# Side-chain changes in an antibody Fv against a Paenibacillus helix-turn-helix regulator

The starting design is an antibody Fv, a pair of heavy- and light-chain variable domains, set against a helix-turn-helix transcriptional regulator from Paenibacillus (possibly one domain of it). All structures and binding effects here are computed predictions, not measurements.

Target: MRVDRLLSMLLIISGKGAVTGKELAEHFEVSLRTIYRDIEKISEAGIPIASSSGKGGGYYIMDSYNISSLFLNRMRLIRL

Starting design: VH: QVQLQESGPGLVKPSQTLSLTCSFSGFSLPKDGVNVGWIRQPSGKGLEWLAYIMYGRPPVYNPSLKSRLTISKDTSKNQVSLKITSVTAADTAVYFCARVKFHYFAYWGQGTLVTVSS VL: DIQMTQSTSSLSASVGDRVTITCRASQRIDEKLAWYQQKPGKAVKLLIYYAGMLQSGVPSRFSGSGSGTDYTLTISSLQQEDFATYFCQQHYDYPLTFGQGTKLEIK

A model of the two together, with the target as the first chain:
């Protein structure tokens, strides 16, 4: 289910620091295009997700993010 | 509605510093994950990325111009500025600012022409 | 640096035609490719990102495809307002780089 995948991605990215789109696609067994769509949805929900480019790059949550923002953004993702 | 507008000097003499300002609305820099970048286009030529700035992270510069570029922000005014030092005729171009998402440029300003001439 | 090549600098087509514009990257870019439309005197518009995702507000006649190093932009039924120059851009690695452009002219 898409909502479950979006929340799981957020937890994985938060826990690991930098995670590539390929790693996420392999983990969830979906296409890269699906992962890129999911990342865009997370960003549209106001979650401060960013990416570093090049080799060893990946998606991460910006360091200034706090617990109350995670809770609020979970409610926004559920409405999707 | 996202809107961006560039302002600049129009004409700059060689060896001087070029200063550009991007004023924007419909988003704000304090919100995490929001980036603004600069791209230029010399007359009849392709597009060249210059720099972008992300809230809470050091700026990123095109290595070919890195020593001459400084990008900065004023969150209270919703403005981003770019300075290019020691300009030459090669810096004559239309300069665009744009909202950046995941390194693609989602919304662009109209562009402002800067001419470097004696 | 990743070089982006648009092998065709100019295309001529008629209203109603299906038009395909190509872009080749000098290395694999994991489908991180964007397409832009530029008209004189107007702001540049994003059309496509991540190779195939349509930007909000862009007509559905625009589509993108490709993988690896080879990417395409397709206009399924060319309209008068589509007369413009089209650029690809890789959003995979720094420095961010653009193709040189393909000018679409109406016959």
């Amino acid at each position: 289910m898409r909502v479950d995948r979006l929340l799981s991605m957020l937890l994985i990215i938060s826990g690991k620091g930098a995670v590539t789109g390929k790693e996420l696609a392999e983990h969830f067994e979906v296409s890269l295009r699906t992962i890129y769509r999911d990342i865009e949805k997370i960003s549209e929900a106001g979650i401060p997700i960013a990416s570093s480019s090049g080799k060893g790059g990946g998606y991460y949550i910006m360091d200034s993010y706090n617990i109350s923002s995670l809770f609020l953004n979970r409610m926004r993702l559920i409405r999707l | 509605q996202v809107q961006l507008q560039e302002s600049g000097p129009g004409l700059v003499k060689p060896s001087q510093t070029l200063s550009l300002t991007c004023s924007f609305s419909g988003f704000s820099l304090p919100k995490d994950g929001v980036n603004v970048g600069w791209i230029r286009q010399p007359s009849g030529k392709g597009l060249e990325w210059l720099a972008y700035i992300m809230y809470g992270r050091p700026p990123v510069y095109n290595p070919s111009l890195k020593s001459r570029l400084t990008i900065s922000k004023d969150t209270s005014k919703n403005q981003v500025s770019l300075k290019i030092t020691s300009v030459t005729a090669a810096d004559t171009a239309v300069y665009f600012c744009a909202r950046v998402k995941f390194h693609y440029f989602a919304y662009w300003g109209q562009g402002t022409l800067v001419t470097v001439s004696s | 640096d990743i070089q982006m090549t648009q092998s065709t600098s100019s295309l001529s087509a008629s209203v109603g035609d299906r038009v395909t514009i190509t872009c080749r990257a000098s290395q694999r870019i994991d489908e991180k490719l964007a397409w832009y439309q530029q008209k004189p005197g107007k702001a540049v518009k994003l059309l496509i990102y991540y190779a195939g995702m349509l930007q909000s507000g862009v007509p559905s006649r625009f589509s993108g495809s490709g993988s690896g190093t080879d990417y395409t932009l397709t206009i399924s039924s060319l309209q008068q307002e589509d007369f413009a120059t089209y650029f690809c851009q890789q959003h995979y690695d720094y420095p961010l780089t653009f193709g040189q452009g393909t000018k679409l002219e109406i016959k």

Numbering runs sequentially along each chain and follows no antibody scheme.

In CDR-H3, heavy-chain Phe102 rests against target Ile39, Ser43, Ile49, Ala50 and Tyr59. Nearby, heavy-chain His103 hydrogen-bonds to target Ser51, while heavy-chain Lys101 and Tyr104 engage target Glu40. Light-chain Lys32, Tyr50 and Met53 gather around Tyr36 on a target helix, and CDR-L3 lies along the target loop at Ser53 and Gly54.

## Heavy-chain Phe102Tyr

The model suggests that heavy-chain Phe102Tyr leaves affinity lower than in the starting design. Phenylalanine occupies a largely nonpolar patch, where an added hydroxyl may lack room or a partner. The tyrosine cannot be placed reliably, so this is only an inference. Phenylalanine stays.

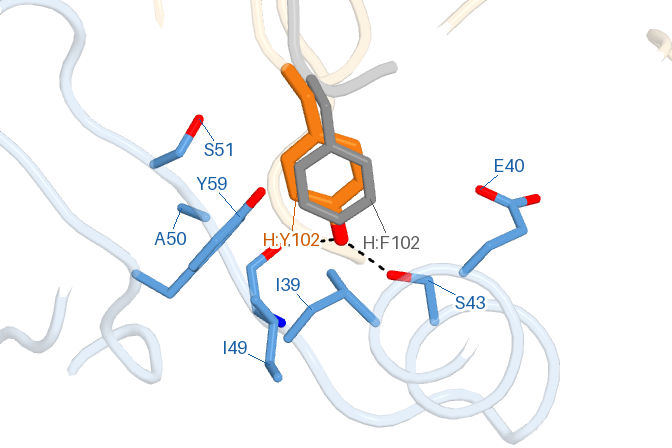
Heavy-chain Phe102Tyr, with the old side chain gray, the new one orange and target residues, including Ile39, Ile49 and Tyr59, blue. Each close-up shows one of several predicted models, with close polar atoms joined by dashes; the text goes by what most predictions agree on, which may be fewer bonds.

## Heavy-chain Phe102His

As a result of heavy-chain Phe102His, predicted affinity increases. Histidine keeps the packing against target Ile49, Ala50 and Tyr59, gives up Ile39 and Ser43, and adds a hydrogen bond to Ser51. Elsewhere, heavy-chain Tyr104 loses its bond to target Glu40, and light-chain Met53 leaves target Arg33.

A compact ring that both packs and hydrogen-bonds seems to outweigh these losses. Tyrosine is polar too, but carries its polar group much farther out. His102 is carried forward.

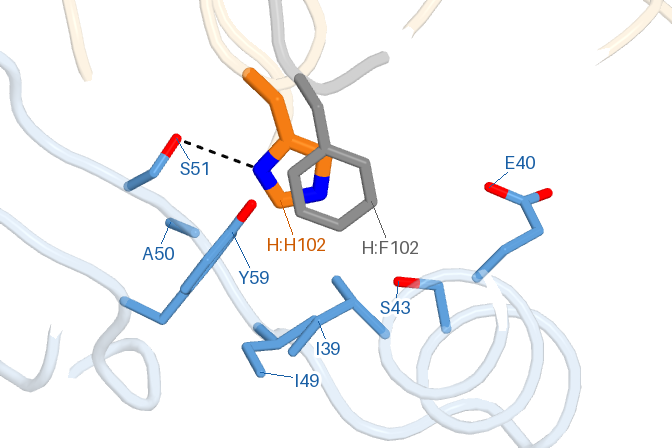
Heavy-chain Phe102His beside target Ile49, Ala50, Ser51 and Tyr59.

## Heavy-chain Arg57Gln with light-chain Tyr49Leu

Modeling suggests that heavy-chain Arg57Gln with light-chain Tyr49Leu, versus the best design so far, loosens binding. The arginine packs against and hydrogen-bonds to target Tyr60, while the framework tyrosine only grazes target Glu40. Neither replacement has a dependable modeled position, and the cost cannot be assigned to either alone. Both are dropped.

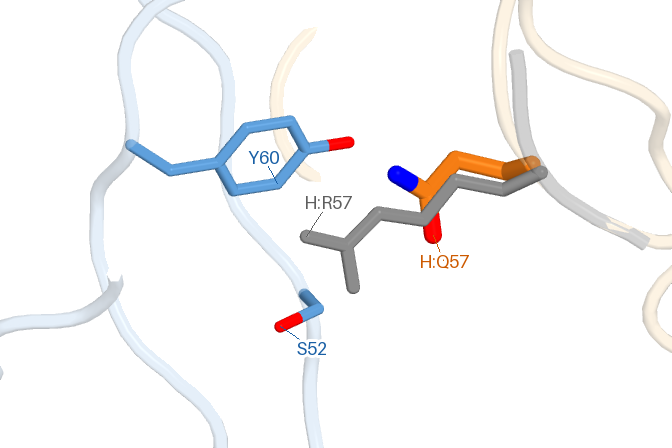
Heavy-chain Arg57Gln, laid onto the earlier design's pose, near target Ser52 and Tyr60.

## Light-chain Gly52Ala

On this prediction, light-chain Gly52Ala would make binding little different. Glycine and alanine both just brush target Arg33, so the methyl group appears to fit without adding anything useful. Glycine stays.

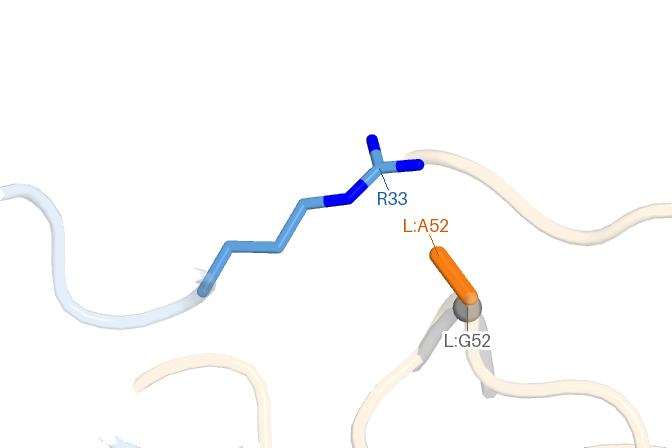
Light-chain Gly52Ala near target Arg33.

## Light-chain Lys32Phe

One would expect the light-chain Lys32Phe variant to bind far more weakly than the best design so far. Lysine lies against target Tyr36; where phenylalanine would sit is uncertain. A rigid, nonpolar ring may be a poor substitute for a flexible, charged side chain here, even beside an aromatic partner. The change is dropped.

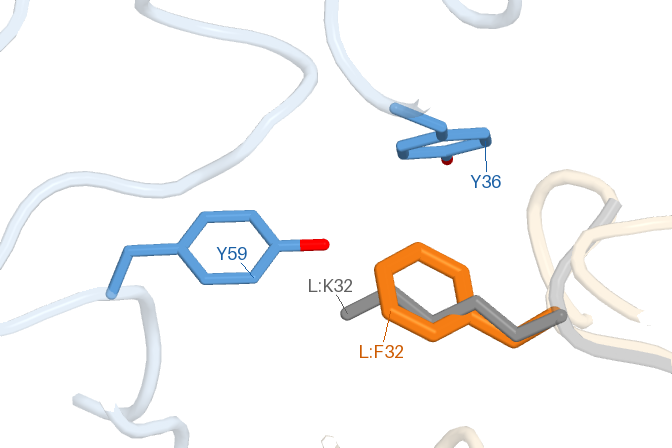
Light-chain Lys32Phe with target Tyr36 and Tyr59.

## Light-chain Tyr50Val

Modeling suggests that, upon light-chain Tyr50Val, the binder loses much of its affinity. The tyrosine does two jobs, packing against target Tyr36 and hydrogen-bonding to target Tyr59. Valine's position is unresolved, but it has no hydroxyl and probably too little reach. Tyrosine stays.

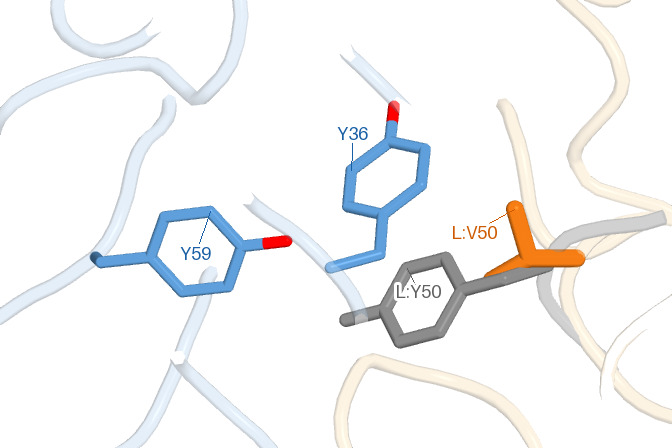
Light-chain Tyr50Val with target Tyr36 and Tyr59.

## Light-chain Tyr94Thr

The model suggests that light-chain Tyr94Thr leaves affinity higher than before. Tyrosine rests on target Ser53, whereas threonine hardly reaches it, so the contacts do not explain the gain. A smaller side chain may simply sit more easily beside this loop. Thr94 is carried forward.

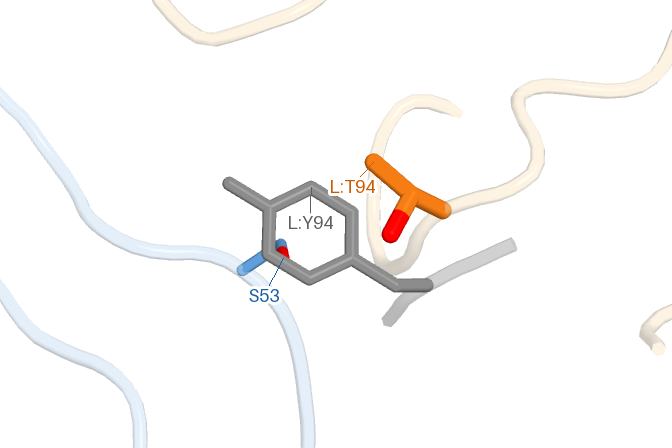
Light-chain Tyr94Thr beside target Ser53.

## Heavy-chain His102Ile with His103Gln

With heavy-chain His102Ile and His103Gln together, predicted affinity decreases sharply. Beforehand, His102 packs against target Ile49, Ala50 and Tyr59 and bonds to Ser51, while His103 lies along target Ser51, Ser52 and Ser53. The new side chains cannot be located with confidence. Removing both rings plausibly spoils the fit of CDR-H3, though their separate shares are unknown. Both histidines stay.

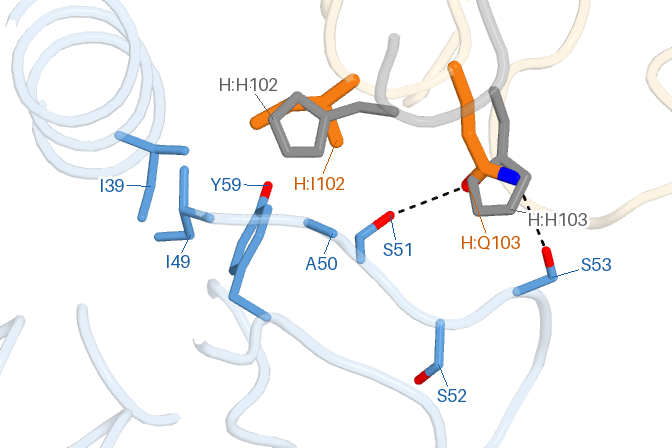
Heavy-chain His102Ile and His103Gln with target residues including Ile49, Ser51, Ser53 and Tyr59.

## Heavy-chain Tyr55Ala

The modeled complex suggests that heavy-chain Tyr55Ala hardly changes binding. Tyrosine touches target Met62 and Ser64, while alanine makes no lasting contact. Light-chain Asp30 also loses its packing with target Lys22, and light-chain Tyr92 its backbone bond to target Gly54. Visible contacts, it seems, need not contribute much. With no gain, the change is set aside.

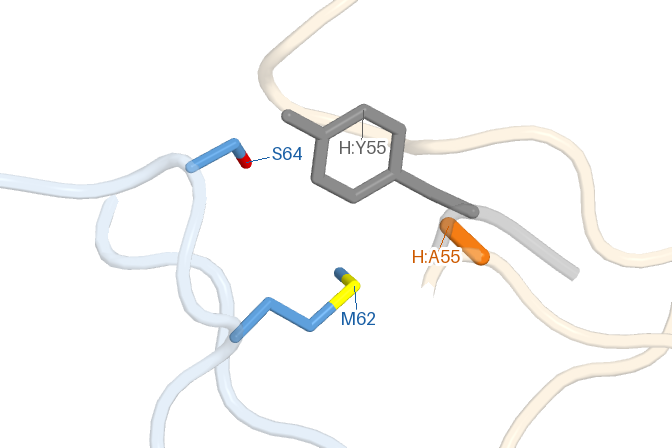
Heavy-chain Tyr55Ala near target Met62 and Ser64.

## Light-chain Tyr50Ile

On this prediction, light-chain Tyr50Ile would make binding much weaker. Isoleucine has no trustworthy placement, but like valine it offers neither a ring for target Tyr36 nor a hydroxyl for target Tyr59. Together the two variants suggest that hydrophobicity alone is insufficient here. Tyrosine stays.

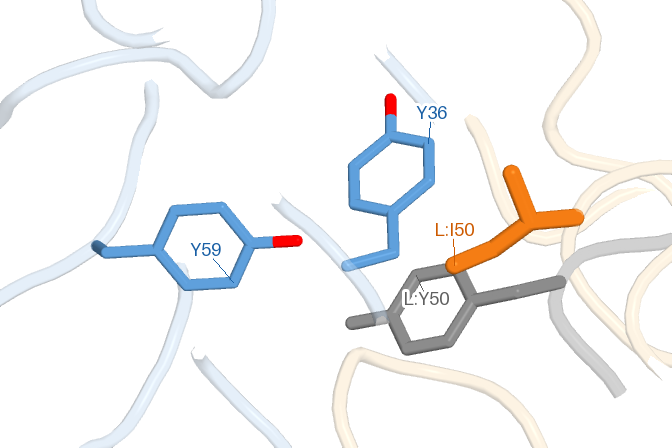
Light-chain Tyr50Ile with target Tyr36 and Tyr59.

## Light-chain Gly52Asp

One would expect the light-chain Gly52Asp variant to bind more tightly than the best design so far. Glycine has no persistent target contact in that design, whereas aspartate forms a salt bridge with target Arg33. Since alanine made little difference, charge is the likely benefit.

Elsewhere, heavy-chain Tyr55 gains a backbone hydrogen bond to target Tyr60 as heavy-chain Arg57 loses its own bond there. Light-chain Asp30 stops packing against target Lys22, and light-chain Tyr92 loses its backbone bond to target Gly54. Asp52 is carried forward.

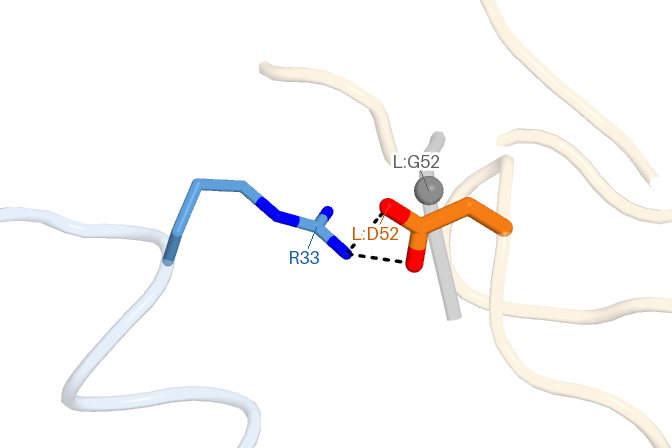
Light-chain Gly52Asp beside target Arg33.

## Light-chain Met53Val

Modeling suggests that, upon light-chain Met53Val, the binder loses a great deal of affinity. Methionine stretches across Tyr36 and Arg37 of the target helix. Valine's placement is unclear, but a short, branched side chain probably cannot cover that surface. Methionine stays.

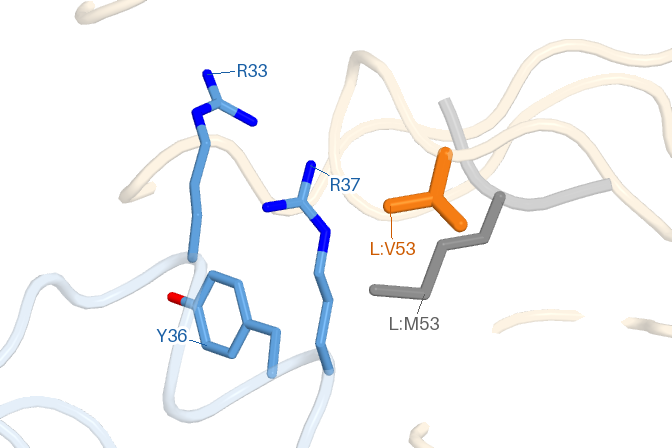
Light-chain Met53Val with target Arg33, Tyr36 and Arg37.

## Heavy-chain Asp32Ser

The model suggests that heavy-chain Asp32Ser leaves affinity about where it was. Aspartate only skims target Met62 and serine makes no consistent contact, as befits a peripheral position. The change is not kept.

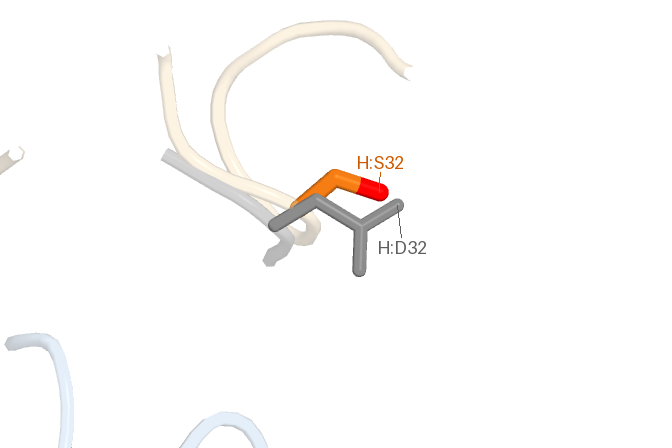
Heavy-chain Asp32Ser, with no target residue close enough to be drawn.

## Light-chain Asp52Thr

As a result of light-chain Asp52Thr, predicted affinity decreases. The salt bridge to target Arg33 becomes a hydrogen bond from a neutral side chain, again suggesting that charge matters.

Other shifts complicate that reading. Light-chain Tyr92 and Asp93 gain contacts with target Gly54, while heavy-chain Tyr55 loses its bond to target Tyr60. Packing is also lost between heavy-chain His103 and target Ser51, and between light-chain Asp30 and target Leu32. Threonine is dropped.

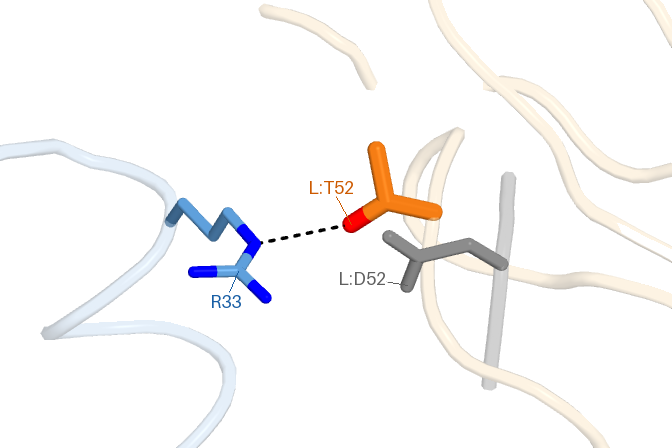
Light-chain Asp52Thr beside target Arg33.

## Light-chain Lys32Arg with Asp52Gly

The modeled complex suggests that light-chain Lys32Arg with Asp52Gly, versus the best design so far, tightens binding. Where lysine leans on target Tyr36, arginine hydrogen-bonds to target Ser51, Tyr59 and the Gly56 backbone, and packs against Gly56 and Gly57. Its flat guanidinium group can donate hydrogen bonds over a wider span than lysine's amine.

Glycine gives up the salt bridge to target Arg33. Also lost are the salt bridge from light-chain Asp30 to target Lys22, and the contacts of heavy-chain Tyr55 and His103 with target Tyr60 and Ser51, respectively.

Because glycine is restored, this variant differs from the earlier Tyr94Thr design only by Lys32Arg, which points to arginine as the source of the gain. Both changes are kept.

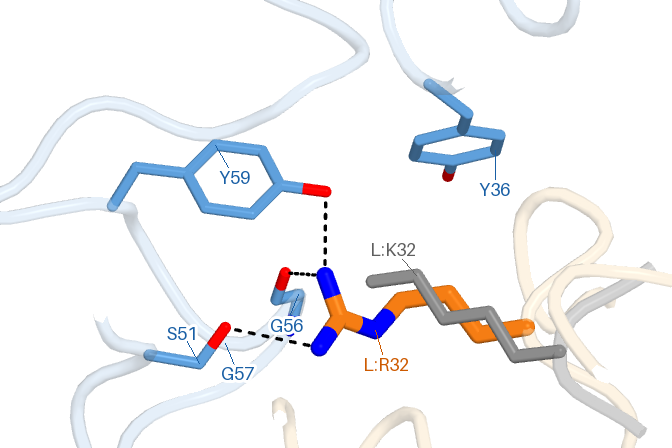
Light-chain Lys32Arg with target Tyr36, Ser51, Gly56, Gly57 and Tyr59.

## The resulting design

The best design overall carries heavy-chain Phe102His and light-chain Lys32Arg and Tyr94Thr. It is predicted to bind far better than the start, and its interface is modeled with confidence.

Final design: VH: QVQLQESGPGLVKPSQTLSLTCSFSGFSLPKDGVNVGWIRQPSGKGLEWLAYIMYGRPPVYNPSLKSRLTISKDTSKNQVSLKITSVTAADTAVYFCARVKHHYFAYWGQGTLVTVSS VL: DIQMTQSTSSLSASVGDRVTITCRASQRIDERLAWYQQKPGKAVKLLIYYAGMLQSGVPSRFSGSGSGTDYTLTISSLQQEDFATYFCQQHYDTPLTFGQGTKLEIK

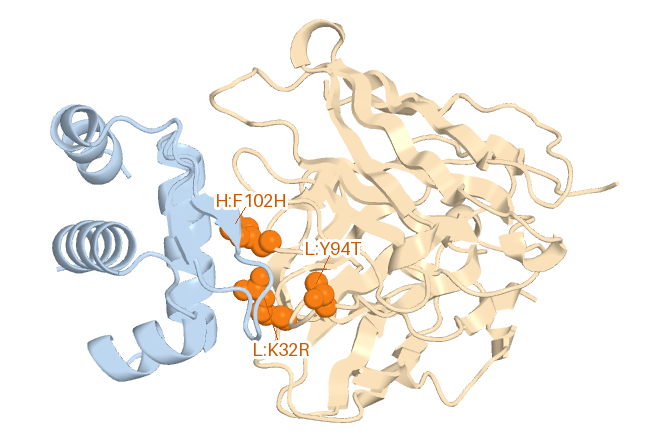
The whole final complex, with the target pale blue, the binder pale orange and side chains that differ from the start as orange spheres.

## What this target wants from a binder

Around target Ser51 and Tyr59, the predictions favor side chains that both pack and hydrogen-bond: histidine at heavy-chain 102, arginine at light-chain 32 and tyrosine at light-chain 50. They also favor a long, flexible methionine at light-chain 53, across target Tyr36 and Arg37, and threonine over tyrosine at light-chain 94. Aspartate at light-chain 52, facing target Arg33, is favored alongside light-chain Lys32 but is untested with Arg32.

Heavy-chain 32 and 55 tolerate the smaller residues tried. The predictions argue most strongly against valine or isoleucine at light-chain 50, valine at light-chain 53, phenylalanine at light-chain 32, and the paired replacement of heavy-chain His102 and His103. They also disfavor tyrosine at heavy-chain 102, and heavy-chain Arg57Gln combined with light-chain Tyr49Leu.